The target is rubrerythrin from Halanaerobiales.

Target sequence: MIFIKPWRCQICGETYFGSEAADRCPFCGADGENLKAAAHYLDYGVVEMSEQSRKDCLHALELENDNTVFYGKCAEAAENQVSESIFKRLKKQEAEHASLLEDMLGIETDELPDPDIPDNDYDRFEEANKHEKRAIDFYLKAARRAPELRVQQIFRALSDIEIEHLTMANSFKA

Starting binder sequence: QNFYENIDNLSLEELAKRFRKKILPQKDILVKEYVEYKKRRYGKDVTEEEALNKIIKVRFKIFLKRYRPDLAEEYIKLLKQ

The two are predicted to dock like this:
């Protein structure tokens, strides 16, 4: 008999029910090492941050909001059901990251951008890869310069998630 | 001294007053950041008063959801007027 347990992601705070911790958080994409039995979850809420860390979190929020809209538009325009499902999942993960950053900063996003997107799925995944590569570089630098352990943890996790997005996108282009 | 002490016994109104006092020492930094962000990101001009009120509202909502969820629904209803 398999027993269902509540698992909670230390990165995004979402709870899922399962017999085992997943390899990756189904909500934000964080590595499974971040999934804890729900009783062990540490809730940080609004994070007291240095000026540099606040600037970095605001920039991260812009990147995540931009990607959320980009993937959403790609999902709506997707050429087939497989691409559609991938873009929808990516959109949801980026939105989860944006929500986390809003909570850390204590702000809300009022308006989202309305970017143009490429006219085919191949170019959409290529543009996504460019966005992800720039985000990875930024998140790694932000993690290294942050004095706050929670900010370091978040930016390392976001970098890891974006690396996984690149790996997945490359497999579908081939 | 300890903001979180005895918060379980306070009313929504009492908590709102206490929470505002917690934020005010930081207001110059937070307001400057918010105004600059809204201008740069969205091209919007907001007053310092509008910025401070929005900052307090959002942070207080987050605080209530975490520490007094019994009052969070009440507060959200009041914001909708």
């Amino acid at each position: 008999m398999i027993f269902i347990k509540p698992w909670r992601c230390q990165i995004c705070g979402e709870t899922y029910f399962g017999s085992e911790a997943a390899d990756r958080c189904p909500f934000c994409g964080a590595d499974g090492e971040n999934l804890k039995a729900a009783a062990h979850y540490l809730d940080y809420g609004v994070v007291e941050m240095s000026e540099q860390s606040r600037k970095d979190c605001l920039h991260a929020l812009e990147l995540e909001n931009d990607n959320t809209v980009f993937y959403g538009k790609c999902a709506e325009a997707a050429e087939n059901q497989v691409s559609e499902s991938i873009f929808k999942r990516l959109k949801k993960q980026e939105a989860e990251h944006a929500s986390l950053l809003e909570d850390m900063l204590g702000i809300e996003t009022d308006e989202l951008p309305d970017p143009d997107i490429p006219d085919n799925d191949y170019d959409r995944f290529e543009e996504a890869n460019k966005h992800e590569k720039r985000a990875i570089d930024f998140y790694l630098k932000a993690a290294r310069r942050a004095p706050e352990l929670r900010v370091q943890q978040i930016f390392r996790a976001l970098s890891d998630i974006e690396i996984e997005h690149l790996t997945m996108a490359n497999s579908f282009k081939a | 001294q300890n903001f979180y002490e005895n918060i379980d016994n306070l009313s929504l109104e009492e908590l709102a007053k206490r929470f505002r006092k917690k934020i005010l020492p930081q207001k110059d930094i937070l307001v400057k950041e918010y105004v600059e962000y809204k201008k740069r990101r969205y091209g919007k001009d907001v007053t310092e008063e509008e910025a401070l009120n929005k900052i307090i509202k959002v942070r207080f909502k987050i605080f209530l959801k975490r520490y007094r969820p019994d009052l969070a629904e009440e507060y959200i209803k009041l914001l909708k007027q």

Every structure here is predicted, and every binding outcome is inferred from those structures rather than measured.

## Step 1: R40N and I62Y

The mutations R40N and I62Y give a large predicted loss against the starting design, which remains the parent sequence. In the parent, binder Arg40 forms a salt bridge with target Glu62, and binder Ile62 rests against target Val46 and Gly106. The variant cannot be placed reliably on the target, so the lost charge, the added bulk or both could be responsible.

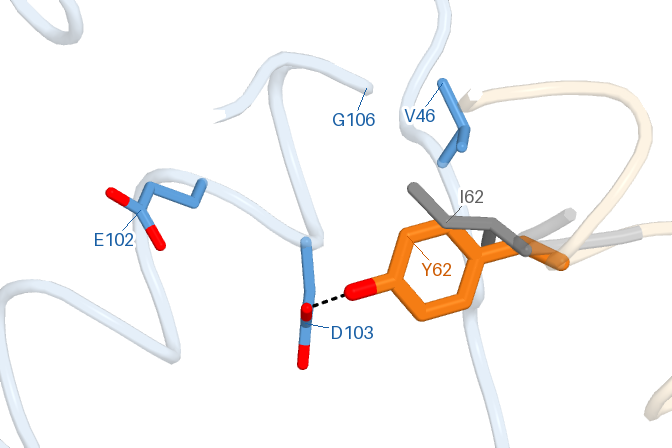
I62Y near target Val46, Asp103 and Gly106, with the old side chain in gray, the new one in orange and target residues in blue. Only one of the repeated predictions is pictured each time, with dashes for its possible hydrogen bonds; the text goes by what most predictions agree on, which may be fewer bonds.

## Step 2: I29M and K57E

With I29M and K57E, the design scores above the parent sequence and replaces it. Neither original residue has a steady target contact. Binder Met29 now grazes target Arg54, and binder Val58 gains contact with target Gly106. However, binder Glu57 sits near the like charge of target Glu108, and binder Lys54 loses its salt bridge to target Asp110, so the contacts do not clearly explain the gain.

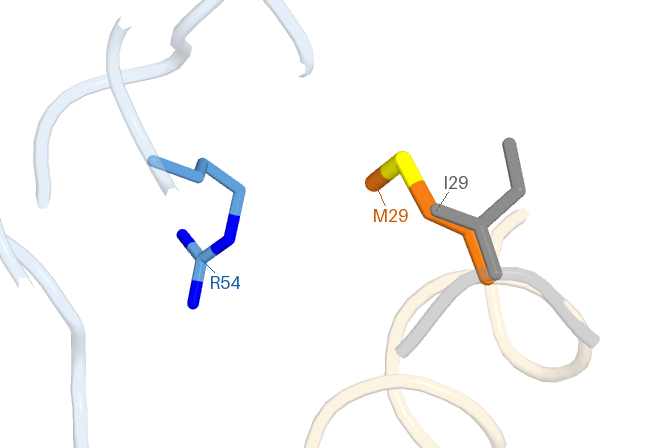
I29M beside target Arg54.

## Step 3: I62P

I62P alone scores far below the parent sequence. Ile62, in the binder's second helix, lies against target Val46 and Asp103, whereas the proline variant has no dependable binding mode. Proline lacks the backbone NH needed for helical hydrogen bonding and probably distorts this segment.

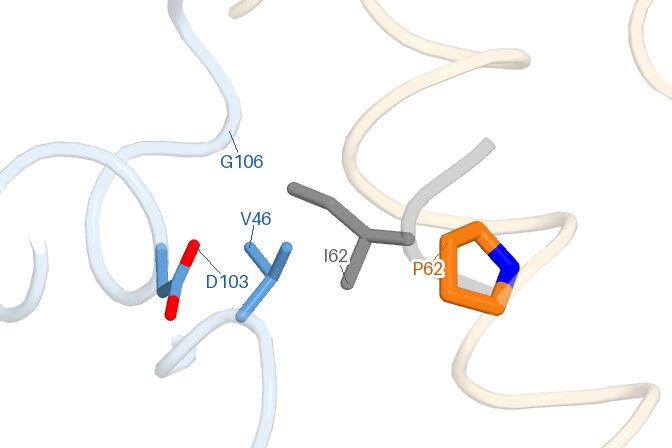
I62P with target Val46, Asp103 and Gly106.

## Step 4: K44V and V58F

Combining K44V and V58F brings a large predicted loss. Lys44, in a binder loop, pairs with target Asp110, while binder Val58 fits against target Gly106, Ile107 and Glu108. Valine cannot keep the salt bridge, and phenylalanine may crowd the target loop, but the variant's placement is too uncertain to confirm either cause.

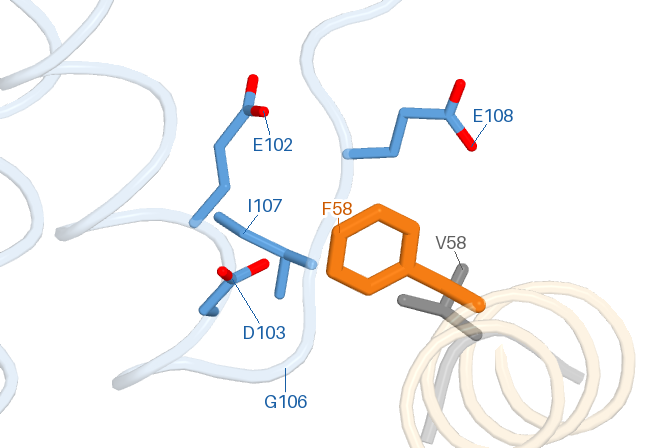
V58F with target Gly106, Ile107 and Glu108.

## Step 5: Q26E, L30F, R40F and K61S

The variant carrying Q26E, L30F, R40F and K61S falls far below the parent sequence, and its position on the target is unresolved. In the parent, binder Gln26 and Leu30 only brush target Glu48 and Arg54, while binder Arg40 and Lys61 form salt bridges with target Glu62 and Glu108. Removing positive charges and adding a negative one plausibly suits this acidic surface poorly.

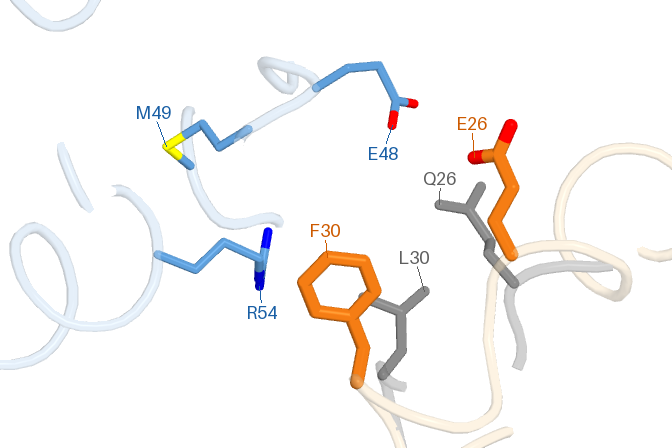
L30F and Q26E near target Glu48, Met49 and Arg54, with the variant laid onto the earlier design's pose.

## Step 6: R41N and I62L

A large predicted loss follows R41N and I62L. Binder Arg41 lies along target Glu62 and pairs with target Asp66, an arrangement that short, neutral asparagine is unlikely to reproduce. Leucine also reshapes the side chain facing target Val46 and Asp103. No trustworthy complex emerges, and the two effects cannot be separated.

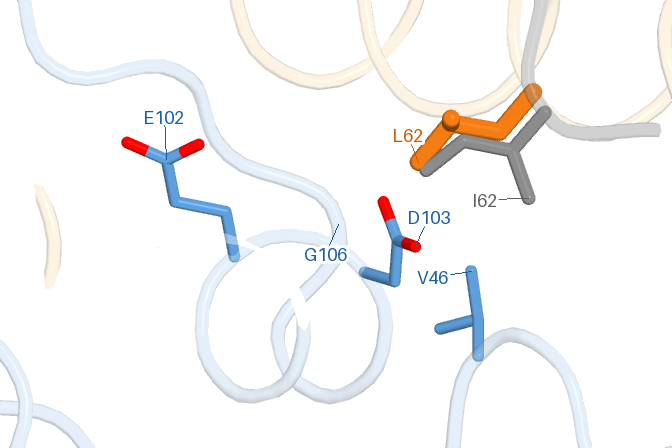
I62L with target Val46, Asp103 and Gly106.

## Step 7: E33R, R59K, I62W and R66F

Together, E33R, R59K, I62W and R66F score far below the parent sequence and leave the binding mode undefined. In the parent, binder Glu33 pairs with target Arg54, so reversing its charge probably introduces repulsion. Binder Arg59 hydrogen bonds to the backbone of target Leu105, and binder Arg66 pairs with target Asp43. Disturbing these links may contribute, as may the bulk of tryptophan.

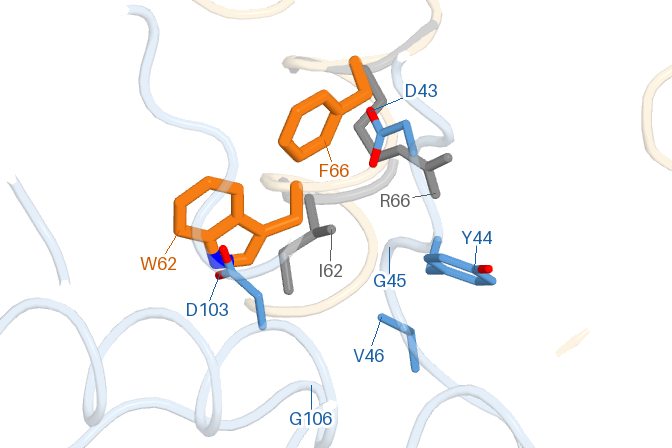
R66F and I62W near target Asp43, Tyr44, Val46 and Asp103, with the variant laid onto the earlier design's pose.

## Step 8: R40V and R41S

R40V with R41S produces a large predicted loss. These neighboring arginines in the binder's first helix form salt bridges with target Glu62 and Asp66, and without them the binder finds no convincing placement. The pair appears to act as an electrostatic anchor, although valine's low helix propensity may also matter.

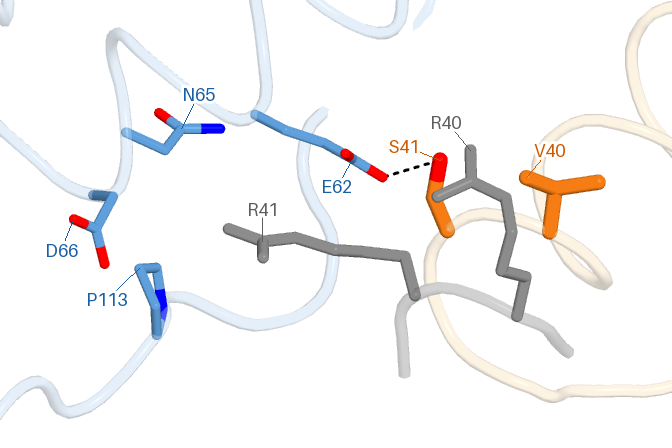
R41S and R40V with target Glu62, Asn65 and Asp66.

## Step 9: E33Y and R40H

The design with E33Y and R40H scores far below the parent sequence. Tyrosine cannot replace the salt bridge from binder Glu33 to target Arg54, and histidine, shorter than arginine and mostly neutral, is a poor partner for target Glu62. Both explanations are tentative because the variant's modelled interface is unreliable.

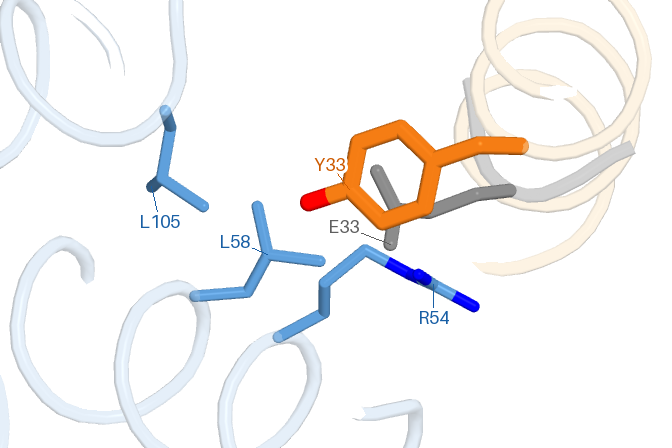
E33Y with target Arg54, Leu58 and Leu105.

## Step 10: Y37F

The single mutation Y37F gives a predicted loss. Both rings, projecting from the binder's first helix, lie against target Leu58 and Glu62, so the contacts do not explain the difference. The tyrosine hydroxyl may simply suit this partly polar site better.

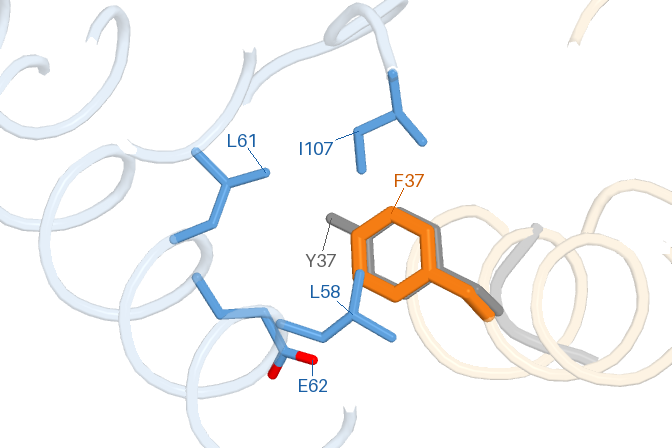
Y37F with target Leu58, Leu61, Glu62 and Ile107.

## Step 11: D8E, V35I, V46L and R66N

Introducing D8E, V35I, V46L and R66N puts the design below the parent sequence. Of these binder positions, only 66 steadily meets the target. Its arginine pairs with target Asp43 and hydrogen bonds to the backbone of target Asp43 and Tyr44, whereas asparagine merely skims target Asp43 and Gly45. This is a plausible cause, although contacts also shift elsewhere and the other mutations could act indirectly.

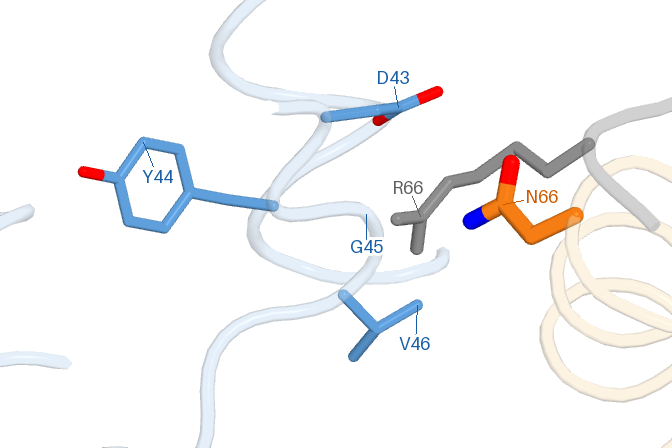
R66N with target Asp43, Tyr44 and Gly45.

## Step 12: R41H and K54E

For R41H and K54E, the predicted loss is large. In the parent, binder Arg41 pairs with target Asp66, and binder Lys54 with target Glu108. The variant has no well-defined placement, but histidine probably forfeits the first attraction, while glutamate would turn the second into repulsion.

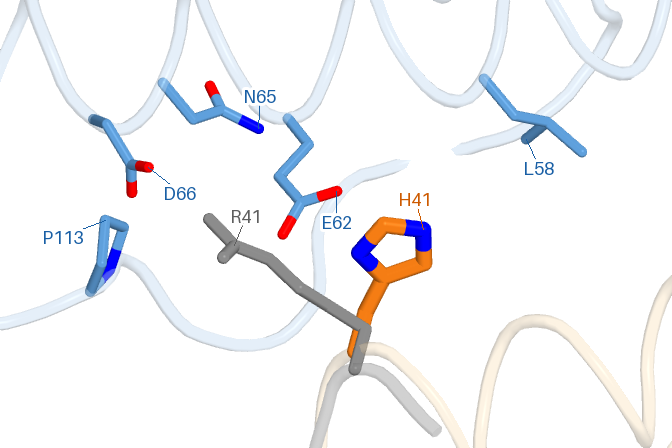
R41H with target Glu62, Asn65 and Asp66.

## Step 13: R59F

R59F scores above the parent sequence, which has stood since step 2, and is carried forward. Binder Arg59 hydrogen bonds to the backbone of target Leu105 but sits near the positive charge of target Arg54. Phenylalanine gives up that bond, keeps contact with target Val46 and Gly106, and settles against Leu105. Nonpolar packing and relief of repulsion probably outweigh the lost hydrogen bond.

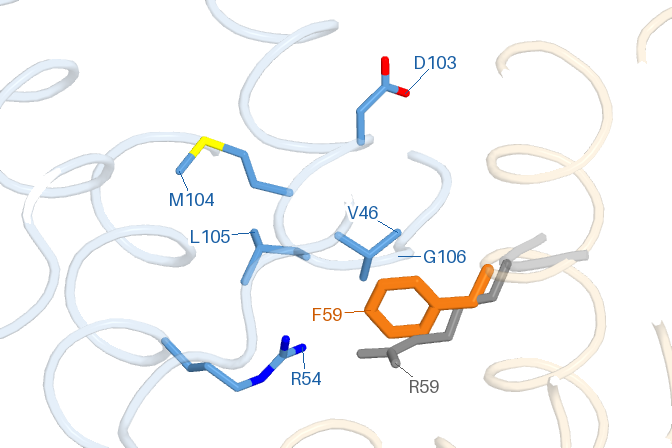
R59F with target Val46, Arg54, Leu105 and Gly106.

## Step 14: V58N and R66K

V58N and R66K yield a predicted gain, and both join the parent sequence. Where binder Val58 only rests against the target loop, Asn58 hydrogen bonds to target Glu108 and the backbone of target Gly106. Binder Arg66 has only glancing contacts after step 13, and lysine restores the salt bridge to target Asp43. Either change may help. Target Glu108 also switches its salt bridges from binder Lys54 and Lys61 to binder Lys38.

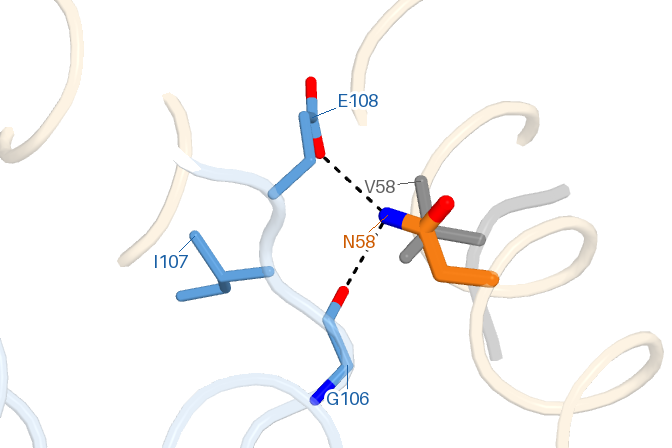
V58N with target Gly106, Ile107 and Glu108.

## Step 15: Q26R, I62V, A72L and K77E

With Q26R, I62V, A72L and K77E, the design scores above the parent sequence and takes its place. Binder positions 26 and 62 keep their contacts with target Glu48 and Asp103, respectively, while 72 and 77, in the third helix, have no steady target contact before or after. Arginine may complement the charge of target Glu48, but no salt bridge appears there, and the source of the gain remains unclear.

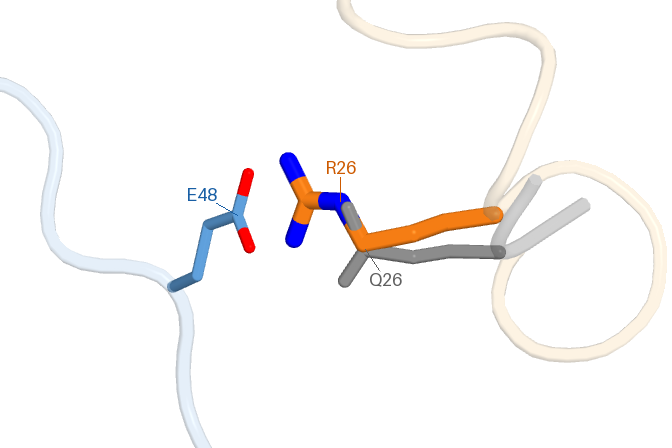
Q26R beside target Glu48.

## Step 16: E33G

On its own, E33G leads to a predicted loss. Binder Glu33 lies against target Arg54 and Leu58 and forms a salt bridge with the arginine, while glycine retains only a faint contact with Leu58. The missing side chain probably accounts for the result, and glycine may also loosen the first helix.

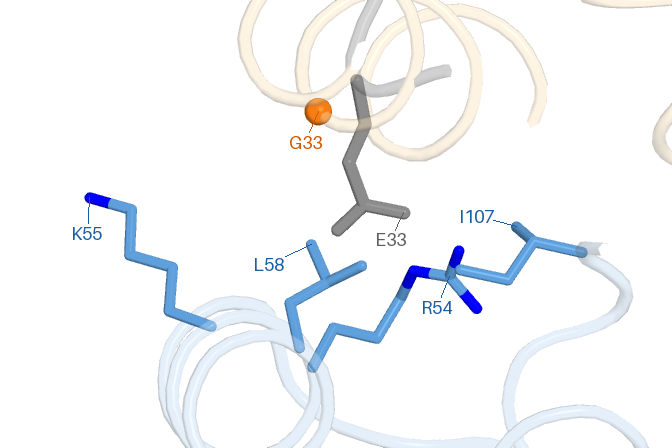
E33G with target Arg54, Lys55 and Leu58.

## Step 17: Y37F and Y42K

Y37F paired with Y42K scores far below the parent sequence. Binder Phe37 keeps contact with target Leu58 and Ile107 but loses target Glu62. Binder Tyr42 lies against target Asp110 and Leu112 and hydrogen bonds to the Asp110 backbone, whereas lysine makes no steady contact. Positive charge thus seems no substitute for a fitted ring, although Y42K is not tested alone.

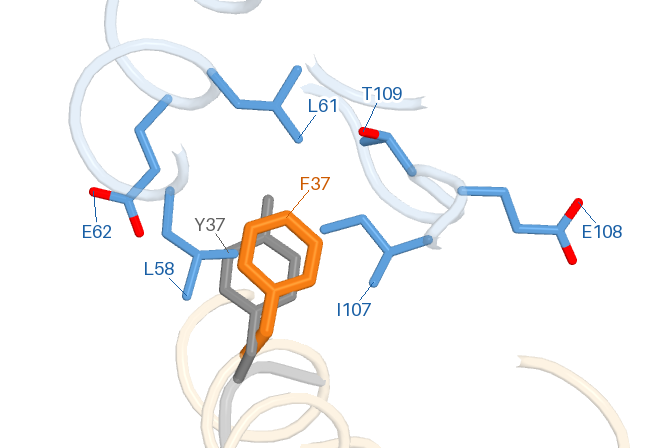
Y37F with target Leu58, Glu62 and Ile107.

## Step 18: F59R and V62I

The reversions F59R and V62I cause a large predicted loss, and neither is kept. Binder Arg59 gains a salt bridge with target Glu48, but it loses the ring's contacts with target Leu105 and Gly106 and again approaches target Arg54. Binder Ile62 adds contacts with target Gly45 and Val46, while binder Lys66 loses its salt bridge to target Asp43. Step 13 suggests that F59R contributes, without excluding a role for V62I.

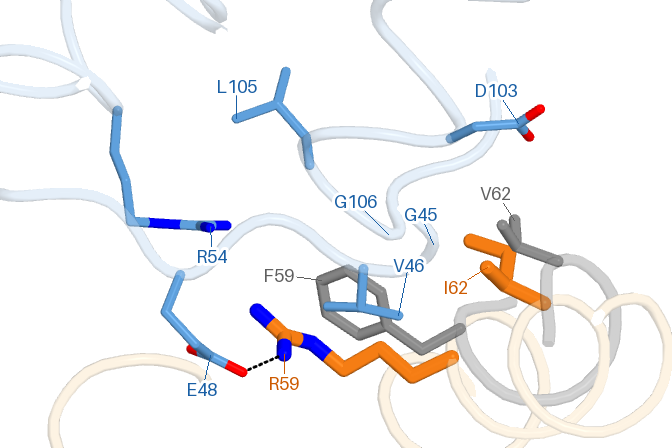
F59R and V62I with target Val46, Glu48, Arg54, Asp103 and Leu105.

## What the target favors

The best design comes from step 15 and scores far above the start, with a confidently predicted interface. It carries Q26R, I29M, K57E, V58N, R59F, I62V, R66K, A72L and K77E.

Final binder sequence: QNFYENIDNLSLEELAKRFRKKILPRKDMLVKEYVEYKKRRYGKDVTEEEALNKIIENFFKVFLKKYRPDLLEEYIELLKQ

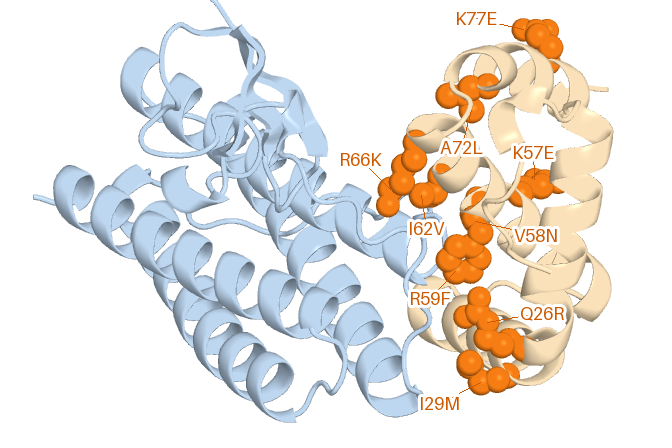
The final complex, with the target in pale blue, the binder in pale orange and side chains that differ from the start as orange spheres.

The predictions favor a binder that matches this largely acidic site charge by charge. Binder Arg40 and Arg41 meet target Glu62 and Asp66, while binder Lys38 and Lys44 engage the target loop bearing Glu108 and Asp110. Binder position 66 suits a long, basic side chain that reaches target Asp43. Target Arg54 is the local exception, favoring glutamate at binder position 33 and nonpolar phenylalanine over arginine at 59.

Around these charges, the predictions favor tyrosines at binder positions 37 and 42, which combine a packing surface with a polar group. A small hydrogen-bonding residue at 58 and a compact hydrophobic one at 62 also fit, although Asn58 and Val62 arrive alongside other mutations. The changes to avoid in the binder are proline at 62, glycine at 33, phenylalanine at 37 and, on the less direct evidence of combined mutations, bulky rings at 58 or 62 and removal of the arginines at 40 and 41.